Reading mutations in an antibody Fv modelled against a DUF721 protein

Target, a DUF721 domain-containing protein from unclassified Alphaproteobacteria: MKNFKKINELFSNITKQIYKRHDNNFLIILDNWKLIVGNHLSNKSFPKKLNKDNTLIVMVDNEYLLDFQYQTENFKKKINALLESNTICKIKY

Starting Fv: VH: EVQLQQSGPELVKPGASVKMSCKASGYDFTGSSMNWVKQSHGKSLEWIGRIYPGLDIIFYNQKFKGKATLTVDKSSRTAHMELRSLTSADSALYFCVRSGGDSGGAMDYWGQGTTVTVSS VL: DILLTQSPAILSVSPGERVSFSCRASQSVRTFLHWYQQRTNGSPRLVIKYASTLASGIPSRFSGSGSGTDFTLSINSVESEDIADYYCQQKSVSSSTFGGGTKLEIK

In silico complex, binder last:
């Protein structure tokens, strides 16, 4: 398990700025999840994390996995519109 | 280069409506949001609302619901704001403002403003 | 409704002095706070984004700090071109609020 204090001591200001931007993007996605996936699917899922390579990890109720997979490109478009940038490259379930 | 060109000044009567425009160029219109901001007496700034052209979603400041109507024409990359039931309190400078690009969610490009004067 | 309170209303300083602008939010906005400069007869111009990141084209004498509810914009050596009104702004996907502004004057 990684020690967050030790990691911060090893990183440069540039690396810390990249992590700050990444954290802001995930917070926007998290705060607006219902808007992104719709009211029904928001109750069956949650965004778990945004990886450094801009892959969004989403936990979904197994019964709804196909519904999410069919709409992946639509969700990516919505997320990037809300982030006001072409940041998210991939969603994994 | 990003440009927001707003329509010219408006002199209108109380009770009338006015519709102003904001033509955007130099960026992906559907990849950003378009905002409208009121500036009264050259000082206080009030956010009126925001439209996400890529989502066809509009958010309004509660204070301006019923007063302002925001629309976009994606093919001409033009945003519009209509103000209805005008009073002297609506006399102000109105900006259209982009959020996006290198600034992410910050309002990084502002139009030149449209002056609305409501005269008795 | 998130309220942003800027203080003081007017800052009057000599050229070369350090100046700081205060913005307080009525509830946490985390780092989603931006700063704008507006010169007389001009449109507002982005200075600081996300509390502390310098916007493109803004001189390095400008800096921003804070998170949550208390935020500061600073100019470490004021120049005459910095005479302007300064506004803080919080922004979420569905909402935005501006502070009342602080006017910077040069003595």
């Amino acid at each position: 398990m990684k020690n967050f204090k030790k990691i911060n001591e090893l990183f440069s200001n540039i690396t810390k700025q990249i992590y700050k931007r990444h954290d802001n993007n995930f917070l926007i996605i998290l705060d607006n999840w219902k808007l992104i996936v719709g009211n029904h699917l928001s109750n069956k899922s949650f965004p778990k994390k945004l990886n450094k390579d801009n892959t969004l990890i989403v936990m979904v109720d197994n019964e709804y996995l196909l519904d999410f997979q069919y709409q992946t490109e639509n969700f990516k478009k919505k997320i990037n519109a809300l982030l006001e940038s072409n940041t998210i490259c991939k969603i994994k379930y | 280069e990003v440009q927001l060109q707003q329509s010219g000044p408006e002199l209108v009567k109380p009770g009338a409506s006015v519709k102003m425009s904001c033509k955007a160029s130099g960026y992906d219109f559907t990849g950003s949001s378009m905002n409208w901001v009121k500036q009264s007496h050259g000082k206080s700034l009030e956010w009126i609302g925001r439209i996400y052209p890529g989502l066809d979603i509009i958010f309004y400041n509660q204070k301006f619901k019923g007063k302002a109507t925001l629309t976009v024409d994606k093919s001409s990359r033009t945003a519009h704001m209509e103000l209805r039931s005008l009073t002297s309190a609506d006399s102000a400078l109105y900006f259209c403002v982009r959020s996006g690009g290198d600034s992410g969610g910050a309002m990084d490009y502002w139009g030149q403003g449209t002056t609305v004067t409501v005269s008795s | 409704d998130i309220l942003l309170t800027q203080s003081p209303a007017i800052l009057s300083v000599s050229p070369g002095e350090r100046v700081s602008f205060s913005c307080r939010a009525s509830q946490s906005v985390r780092t989603f706070l931006h700063w704008y400069q507006q010169r007389t007869n001009g449109s507002p111009r982005l200075v600081i984004k996300y509390a502390s990141t310098l916007a493109s084209g803004i001189p390095s004498r400008f800096s921003g700090s804070g998170s949550g509810t208390d935020f500061t914009l600073s100019i470490n050596s004021v120049e005459s071109e910095d005479i302007a009104d300064y506004y803080c702004q919080q922004k979420s996907v569905s909402s935005s609020t501006f502070g009342g502004g602080t006017k910077l004057e040069i003595k």

The site is mostly helical, spanning target residues Lys20 to Leu35 and Lys77 to Leu83, plus Glu84 and Ser85 in a loop. Antibody residues carry H: (heavy) or L: (light) and are numbered sequentially along each chain; unprefixed residues are the target's. Each trial is compared with the incumbent, the best design so far. All structures and outcomes come from computation, with nothing measured in the laboratory.

Trial 1. What follows from H:Ser32 to Arg, L:Lys91 to Ser and L:Val93 to Thr?

Result: Predicted binding is greatly reduced, and the pose is uncertain. H:Ser32 only grazed Glu84, but L:Lys91 formed a salt bridge with it, and L:Val93 lay against Asn32 and Leu82. Losing that positive charge and adding polarity beside a leucine may both hurt.

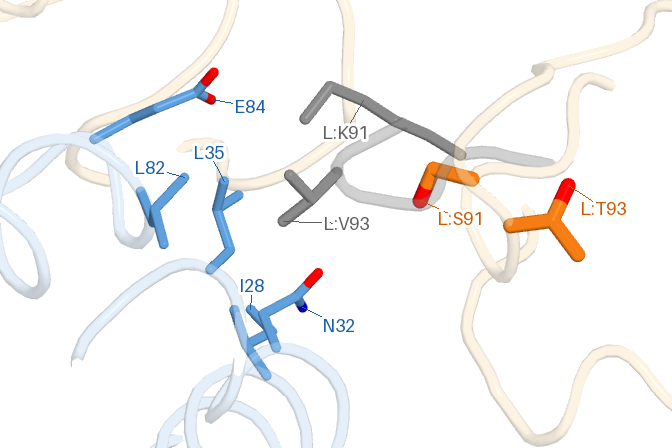
L:Val93 to Thr and L:Lys91 to Ser near Asn32, Leu82 and Glu84, overlaid on the earlier pose, with old side chains gray, new ones orange and target residues blue. In every panel, a dashed line is a polar contact in that particular model; the discussion ignores those that don't recur across predictions.

Trial 2. How do H:Ser32 to Leu, H:Ser33 to Met and H:Leu55 to Phe fare?

Result: The variant falls far behind in the prediction, with no reliable placement. Methionine cannot replace the hydroxyl of H:Ser33, which hydrogen-bonded to Glu84. Phenylalanine may also crowd Lys78, Ala81 and Leu82, where H:Leu55 rested.

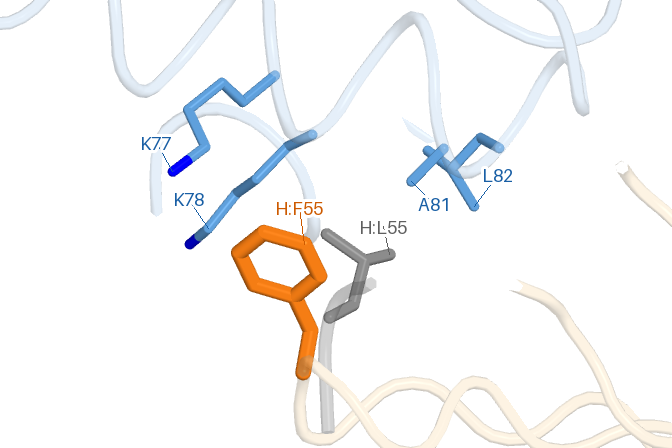
H:Leu55 to Phe beside Lys78, Ala81 and Leu82.

Trial 3. What about H:Ile57 to Leu and L:Lys49 to Gln?

Result: Predicted binding is improved, and both mutations enter the incumbent. H:Leu57, in CDR-H2, keeps isoleucine's hydrophobic contact with Leu35, while framework position L:49 makes no consistent contact before or after. Elsewhere, the H:Asp102 backbone gains a hydrogen bond to Arg21. The local contacts do not explain the gain.

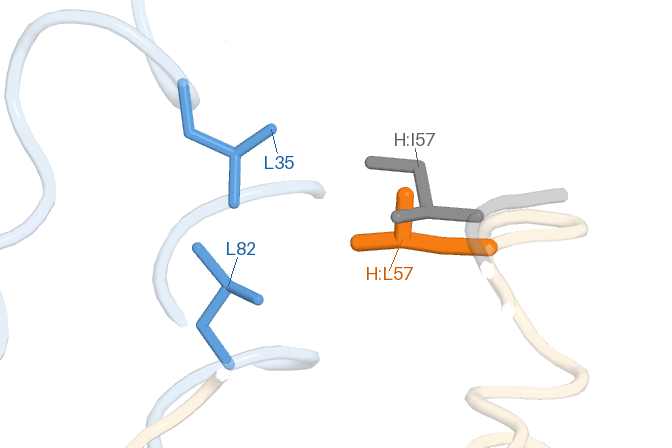
H:Ile57 to Leu near Leu35 and Leu82.

Trial 4. What happens with H:Gly31 to His, H:Ser99 to His and H:Gly104 to Gln?

Result: This variant is predicted to bind far more weakly, in no dependable orientation. All three original residues, one in CDR-H1 and two in CDR-H3, brushed Glu84. Their larger replacements may lack room around the target loop.

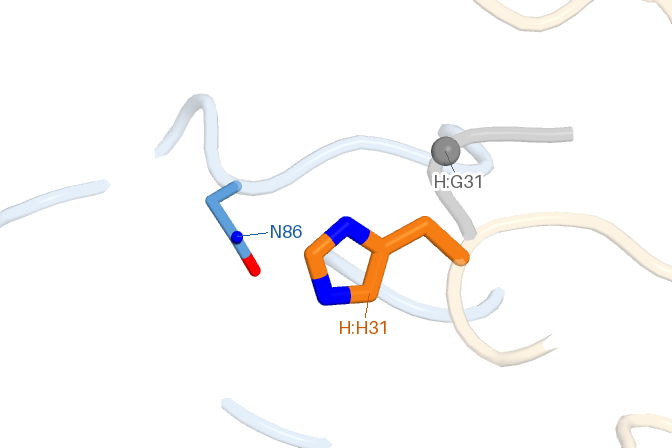
H:Gly31 to His near Asn86.

Trial 5. Where do H:Ser99 to Asn, H:Gly105 to Lys and L:Arg30 to Val lead?

Result: Predicted binding drops sharply, leaving the pose unresolved. L:Arg30 lay along Leu27 and paired with Asp31, a salt bridge valine cannot make. Lysine might seem suited to nearby Glu84, but both heavy-chain mutations add bulk where small residues skimmed it.

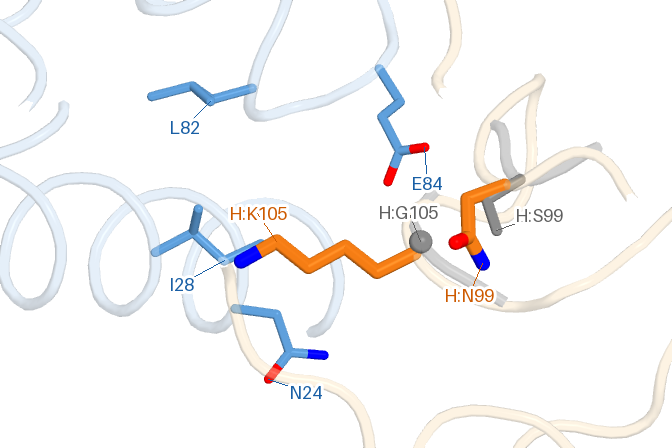
H:Gly105 to Lys and H:Ser99 to Asn with Leu82 and Glu84, overlaid on the earlier pose.

Trial 6. What is the effect of H:Tyr52 to Gly and L:Ser52 to Asp?

Result: The pair comes out far behind in the prediction and cannot be placed reliably. Glycine removes a ring that covered Leu82 and Glu84. L:Ser52 hydrogen-bonded to Lys20, and any attraction aspartate has for that lysine fails to rescue the pair.

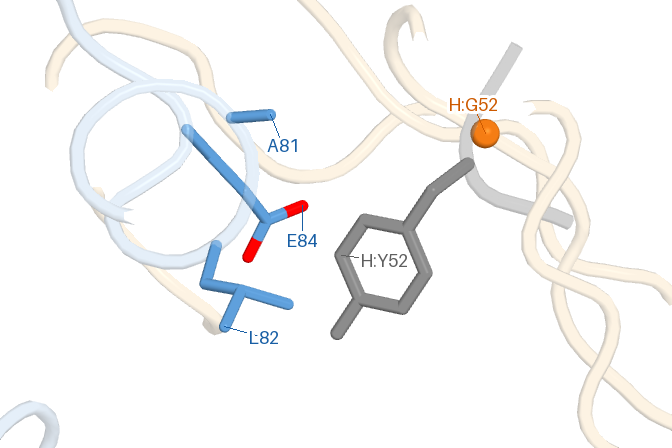
H:Tyr52 to Gly near Ala81, Leu82 and Glu84, overlaid on the earlier pose.

Trial 7. How do H:Gly31 to Phe, L:Tyr50 to Glu and L:Val93 to Trp compare?

Result: Predicted binding is much reduced, and the arrangement is doubtful. Glutamate gives up the aromatic surface L:Tyr50 held against Asn24. Tryptophan may overfill valine's place by Asn32 and Leu82, and phenylalanine adds bulk beside Glu84 and Ser85.

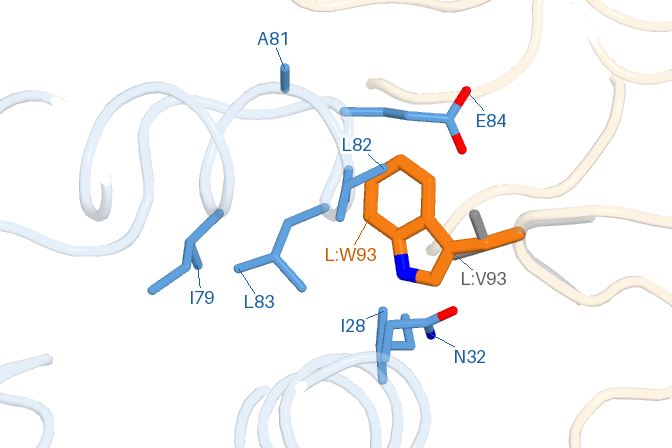
L:Val93 to Trp near Ile28, Asn32 and Leu82, overlaid on the earlier pose.

Trial 8. What comes of H:Gly104 to Phe and L:Val93 to Leu?

Result: The model predicts far weaker binding and settles on no clear pose. H:Gly104 lightly touched Leu83 and Glu84, and L:Val93 met Asn32 and Leu82. Both replacements are hydrophobic, so shape may matter more here than added nonpolar surface.

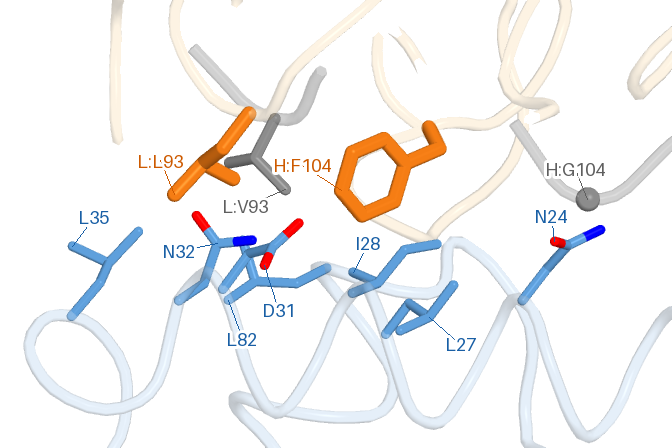
L:Val93 to Leu and H:Gly104 to Phe with Ile28, Asn32 and Leu82, overlaid on the earlier pose.

Trial 9. What do H:Ser99 to Tyr and H:Asp102 to Trp do?

Result: Predicted binding falls steeply, without a trustworthy pose. H:Asp102 bonded to Arg21 through its backbone, which tryptophan could also do in principle. Two large rings may instead distort CDR-H3 where H:Ser99 approached Glu84.

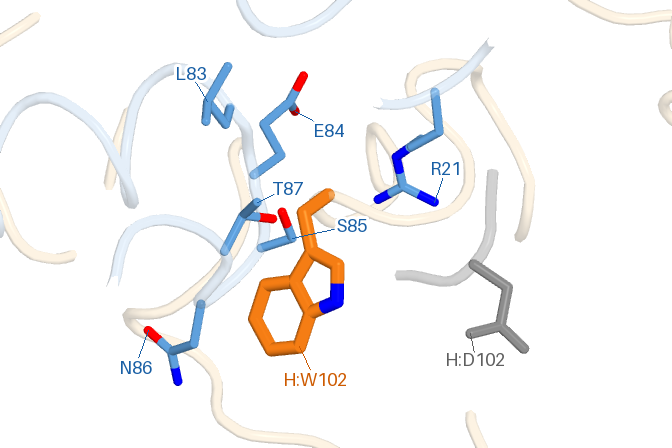
H:Asp102 to Trp near Arg21, Glu84 and Ser85, overlaid on the earlier pose.

Trial 10. And H:Ser99 to Arg with L:Thr53 to Ile?

Result: These land far behind in the prediction, their placement uncertain. L:Thr53, in CDR-L2, made only marginal contact with Gln17 and Lys20. Arginine complements the charge of Glu84, but may be too large for serine's place.

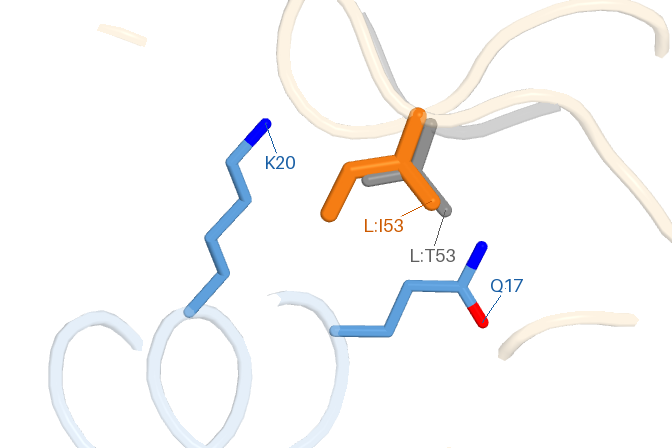
L:Thr53 to Ile beside Gln17 and Lys20, overlaid on the earlier pose.

Trial 11. What follows from H:Gly54 to Glu, H:Leu57 to Ile and H:Gly104 to Pro?

Result: The variant is predicted to bind more tightly and becomes the incumbent. H:Gly54 scarcely reached Lys77, whereas glutamate forms a salt bridge with it and lies against both it and Ala81. H:Pro104 trades light contact with Leu83 and Glu84 for packing against Arg21 and Ser85. The restored H:Ile57 only grazes Leu35.

Glu84 gains hydrogen bonds from H:Ser99 and the backbones of H:Gly100 and H:Gly105, while the H:Tyr52 contact with Glu84 and the H:Asp102 bond to Arg21 disappear. Proline may hold CDR-H3 in a shape that cradles the glutamate, though no mutation can be credited alone.

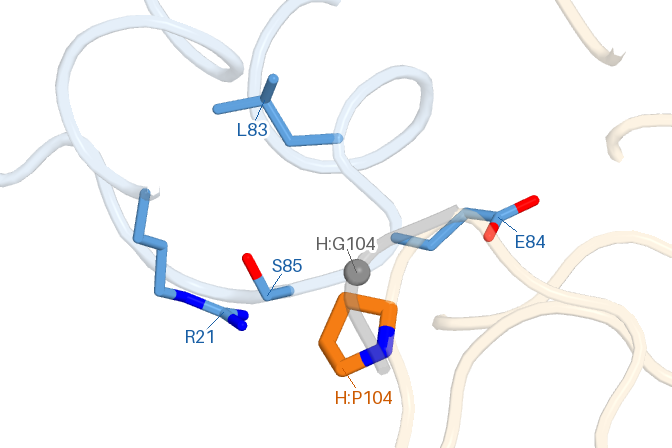
H:Gly104 to Pro with Arg21, Leu83, Glu84 and Ser85.

Trial 12. How do H:Ser33 to Gly, L:Arg30 to Asn and L:Ser52 to Pro fare?

Result: Predicted binding is greatly reduced, and no pose is convincing. The mutations remove the hydroxyls of two serines bonded to Glu84 and Lys20, along with the charge paired with Asp31. Asparagine also offers Leu27 less surface than arginine did.

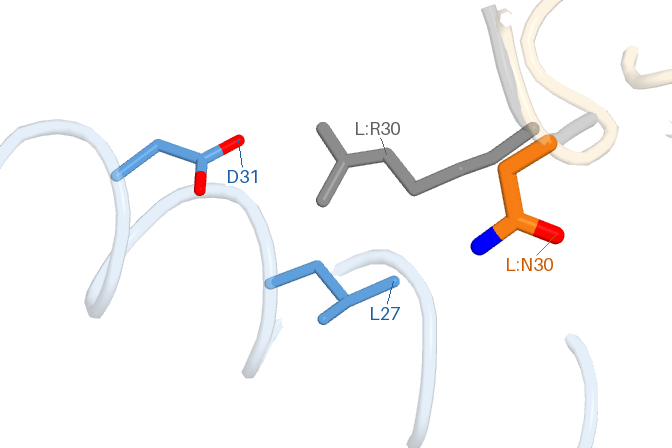
L:Arg30 to Asn beside Leu27 and Asp31, overlaid on the earlier pose.

Trial 13. What happens with H:Leu55 to Glu, H:Ser99 to Tyr and L:Phe32 to Leu?

Result: Much weaker binding is predicted, with the orientation in doubt. Glutamate could attract Lys78 but probably suits Ala81 and Leu82 poorly. Tyrosine replaces a serine now bonded to Glu84, and leucine lacks the broad ring that spanned Asn24, Leu27 and Ile28.

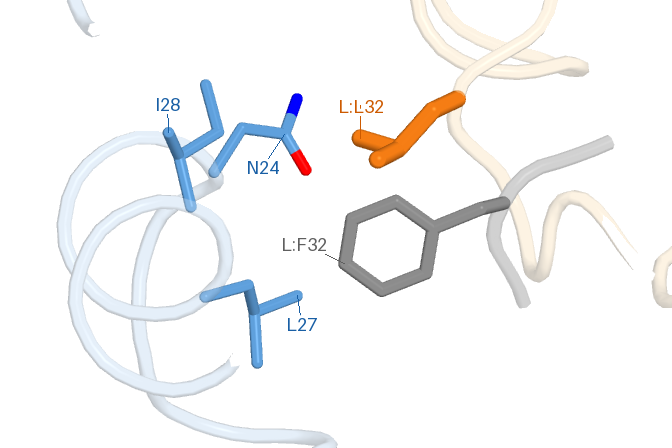
L:Phe32 to Leu with Asn24, Leu27 and Ile28.

Trial 14. What about H:Pro104 to His, L:Phe32 to Leu and L:Val93 to Asp?

Result: The trio trails far behind in the prediction, lacking a reliable pose. Histidine gives up the compact proline ring beside Arg21 and Ser85, the aromatic cover over Leu27 and Ile28 is removed, and aspartate brings a probably unwelcome charge toward Leu82.

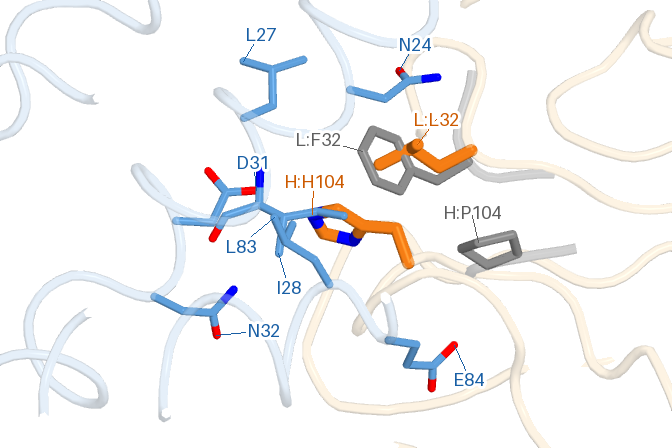
H:Pro104 to His and L:Phe32 to Leu with Leu27, Ile28 and Glu84, overlaid on the earlier pose.

Trial 15. Where do H:Gly31 to Arg, H:Tyr52 to Phe and L:Ser52 to Gly lead?

Result: Predicted binding is far weaker, and the pose shifts. H:Arg31 meets Asn86, where glycine skimmed Glu84 and Ser85. H:Phe52 keeps Ala81 but loses Leu82, and L:Gly52 merely brushes Lys20 without the hydrogen bond. H:Glu54 loses Ala81 and Lys77, salt bridge included, which may explain part of the decline.

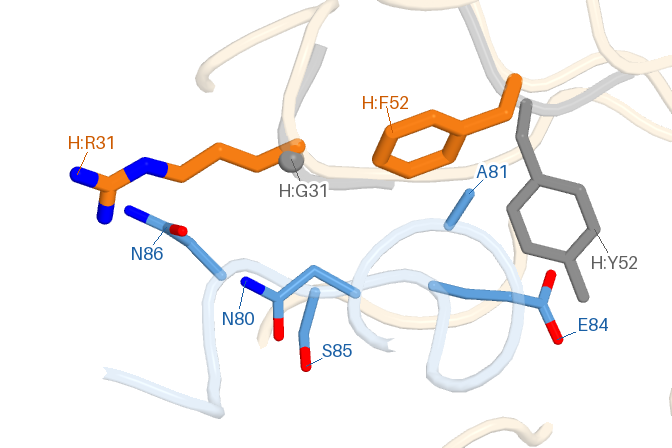
H:Tyr52 to Phe and H:Gly31 to Arg near Ala81, Glu84 and Asn86, with the old binder overlaid on the new pose.

The best design is that of trial 11, carrying H:Gly54 to Glu, H:Gly104 to Pro and L:Lys49 to Gln. It is predicted to bind far more tightly than the start, with a confidently modelled interface.

Final Fv: VH: EVQLQQSGPELVKPGASVKMSCKASGYDFTGSSMNWVKQSHGKSLEWIGRIYPELDIIFYNQKFKGKATLTVDKSSRTAHMELRSLTSADSALYFCVRSGGDSPGAMDYWGQGTTVTVSS VL: DILLTQSPAILSVSPGERVSFSCRASQSVRTFLHWYQQRTNGSPRLVIQYASTLASGIPSRFSGSGSGTDFTLSINSVESEDIADYYCQQKSVSSSTFGGGTKLEIK

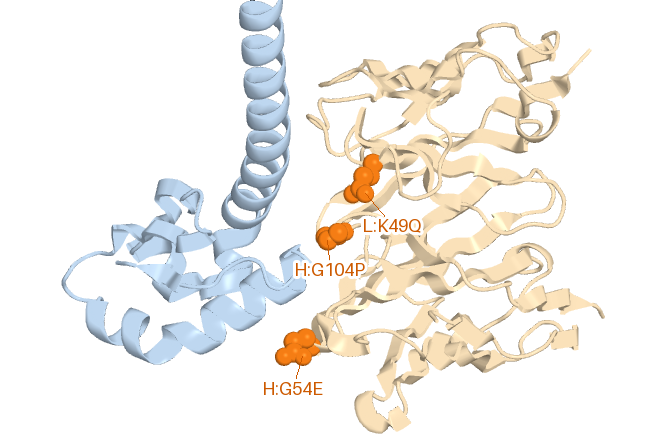
The final complex, with the target pale blue, the binder pale orange and side chains that differ from the start as orange spheres.

What does this target want from a binder? Since mutations always came in groups, single-position preferences are inferences. The predictions favor surrounding Glu84 with the charge of L:Lys91, small hydrogen-bonding serines at H:33 and H:99, and glycine backbones at H:100 and H:105, with proline at H:104 against Arg21 and Ser85. They favor complementary charges too: H:Glu54 for Lys77 and L:Arg30 for Asp31.

The helices appear to want well-fitted nonpolar surface: H:Tyr52 and H:Leu55 at Ala81 and Leu82, L:Val93 at Asn32 and Leu82, and L:Phe32 across Leu27 and Ile28. L:Tyr50 adds a ring against Asn24, while the hydroxyl-bearing L:Thr31 and L:Ser52 bond to Asn24 and Lys20.

The predictions argue against enlarging H:Gly31 or H:Ser99, putting long or aromatic side chains at H:104, replacing L:Val93 with anything bulkier or more polar, and stripping away the salt bridges or aromatic rings.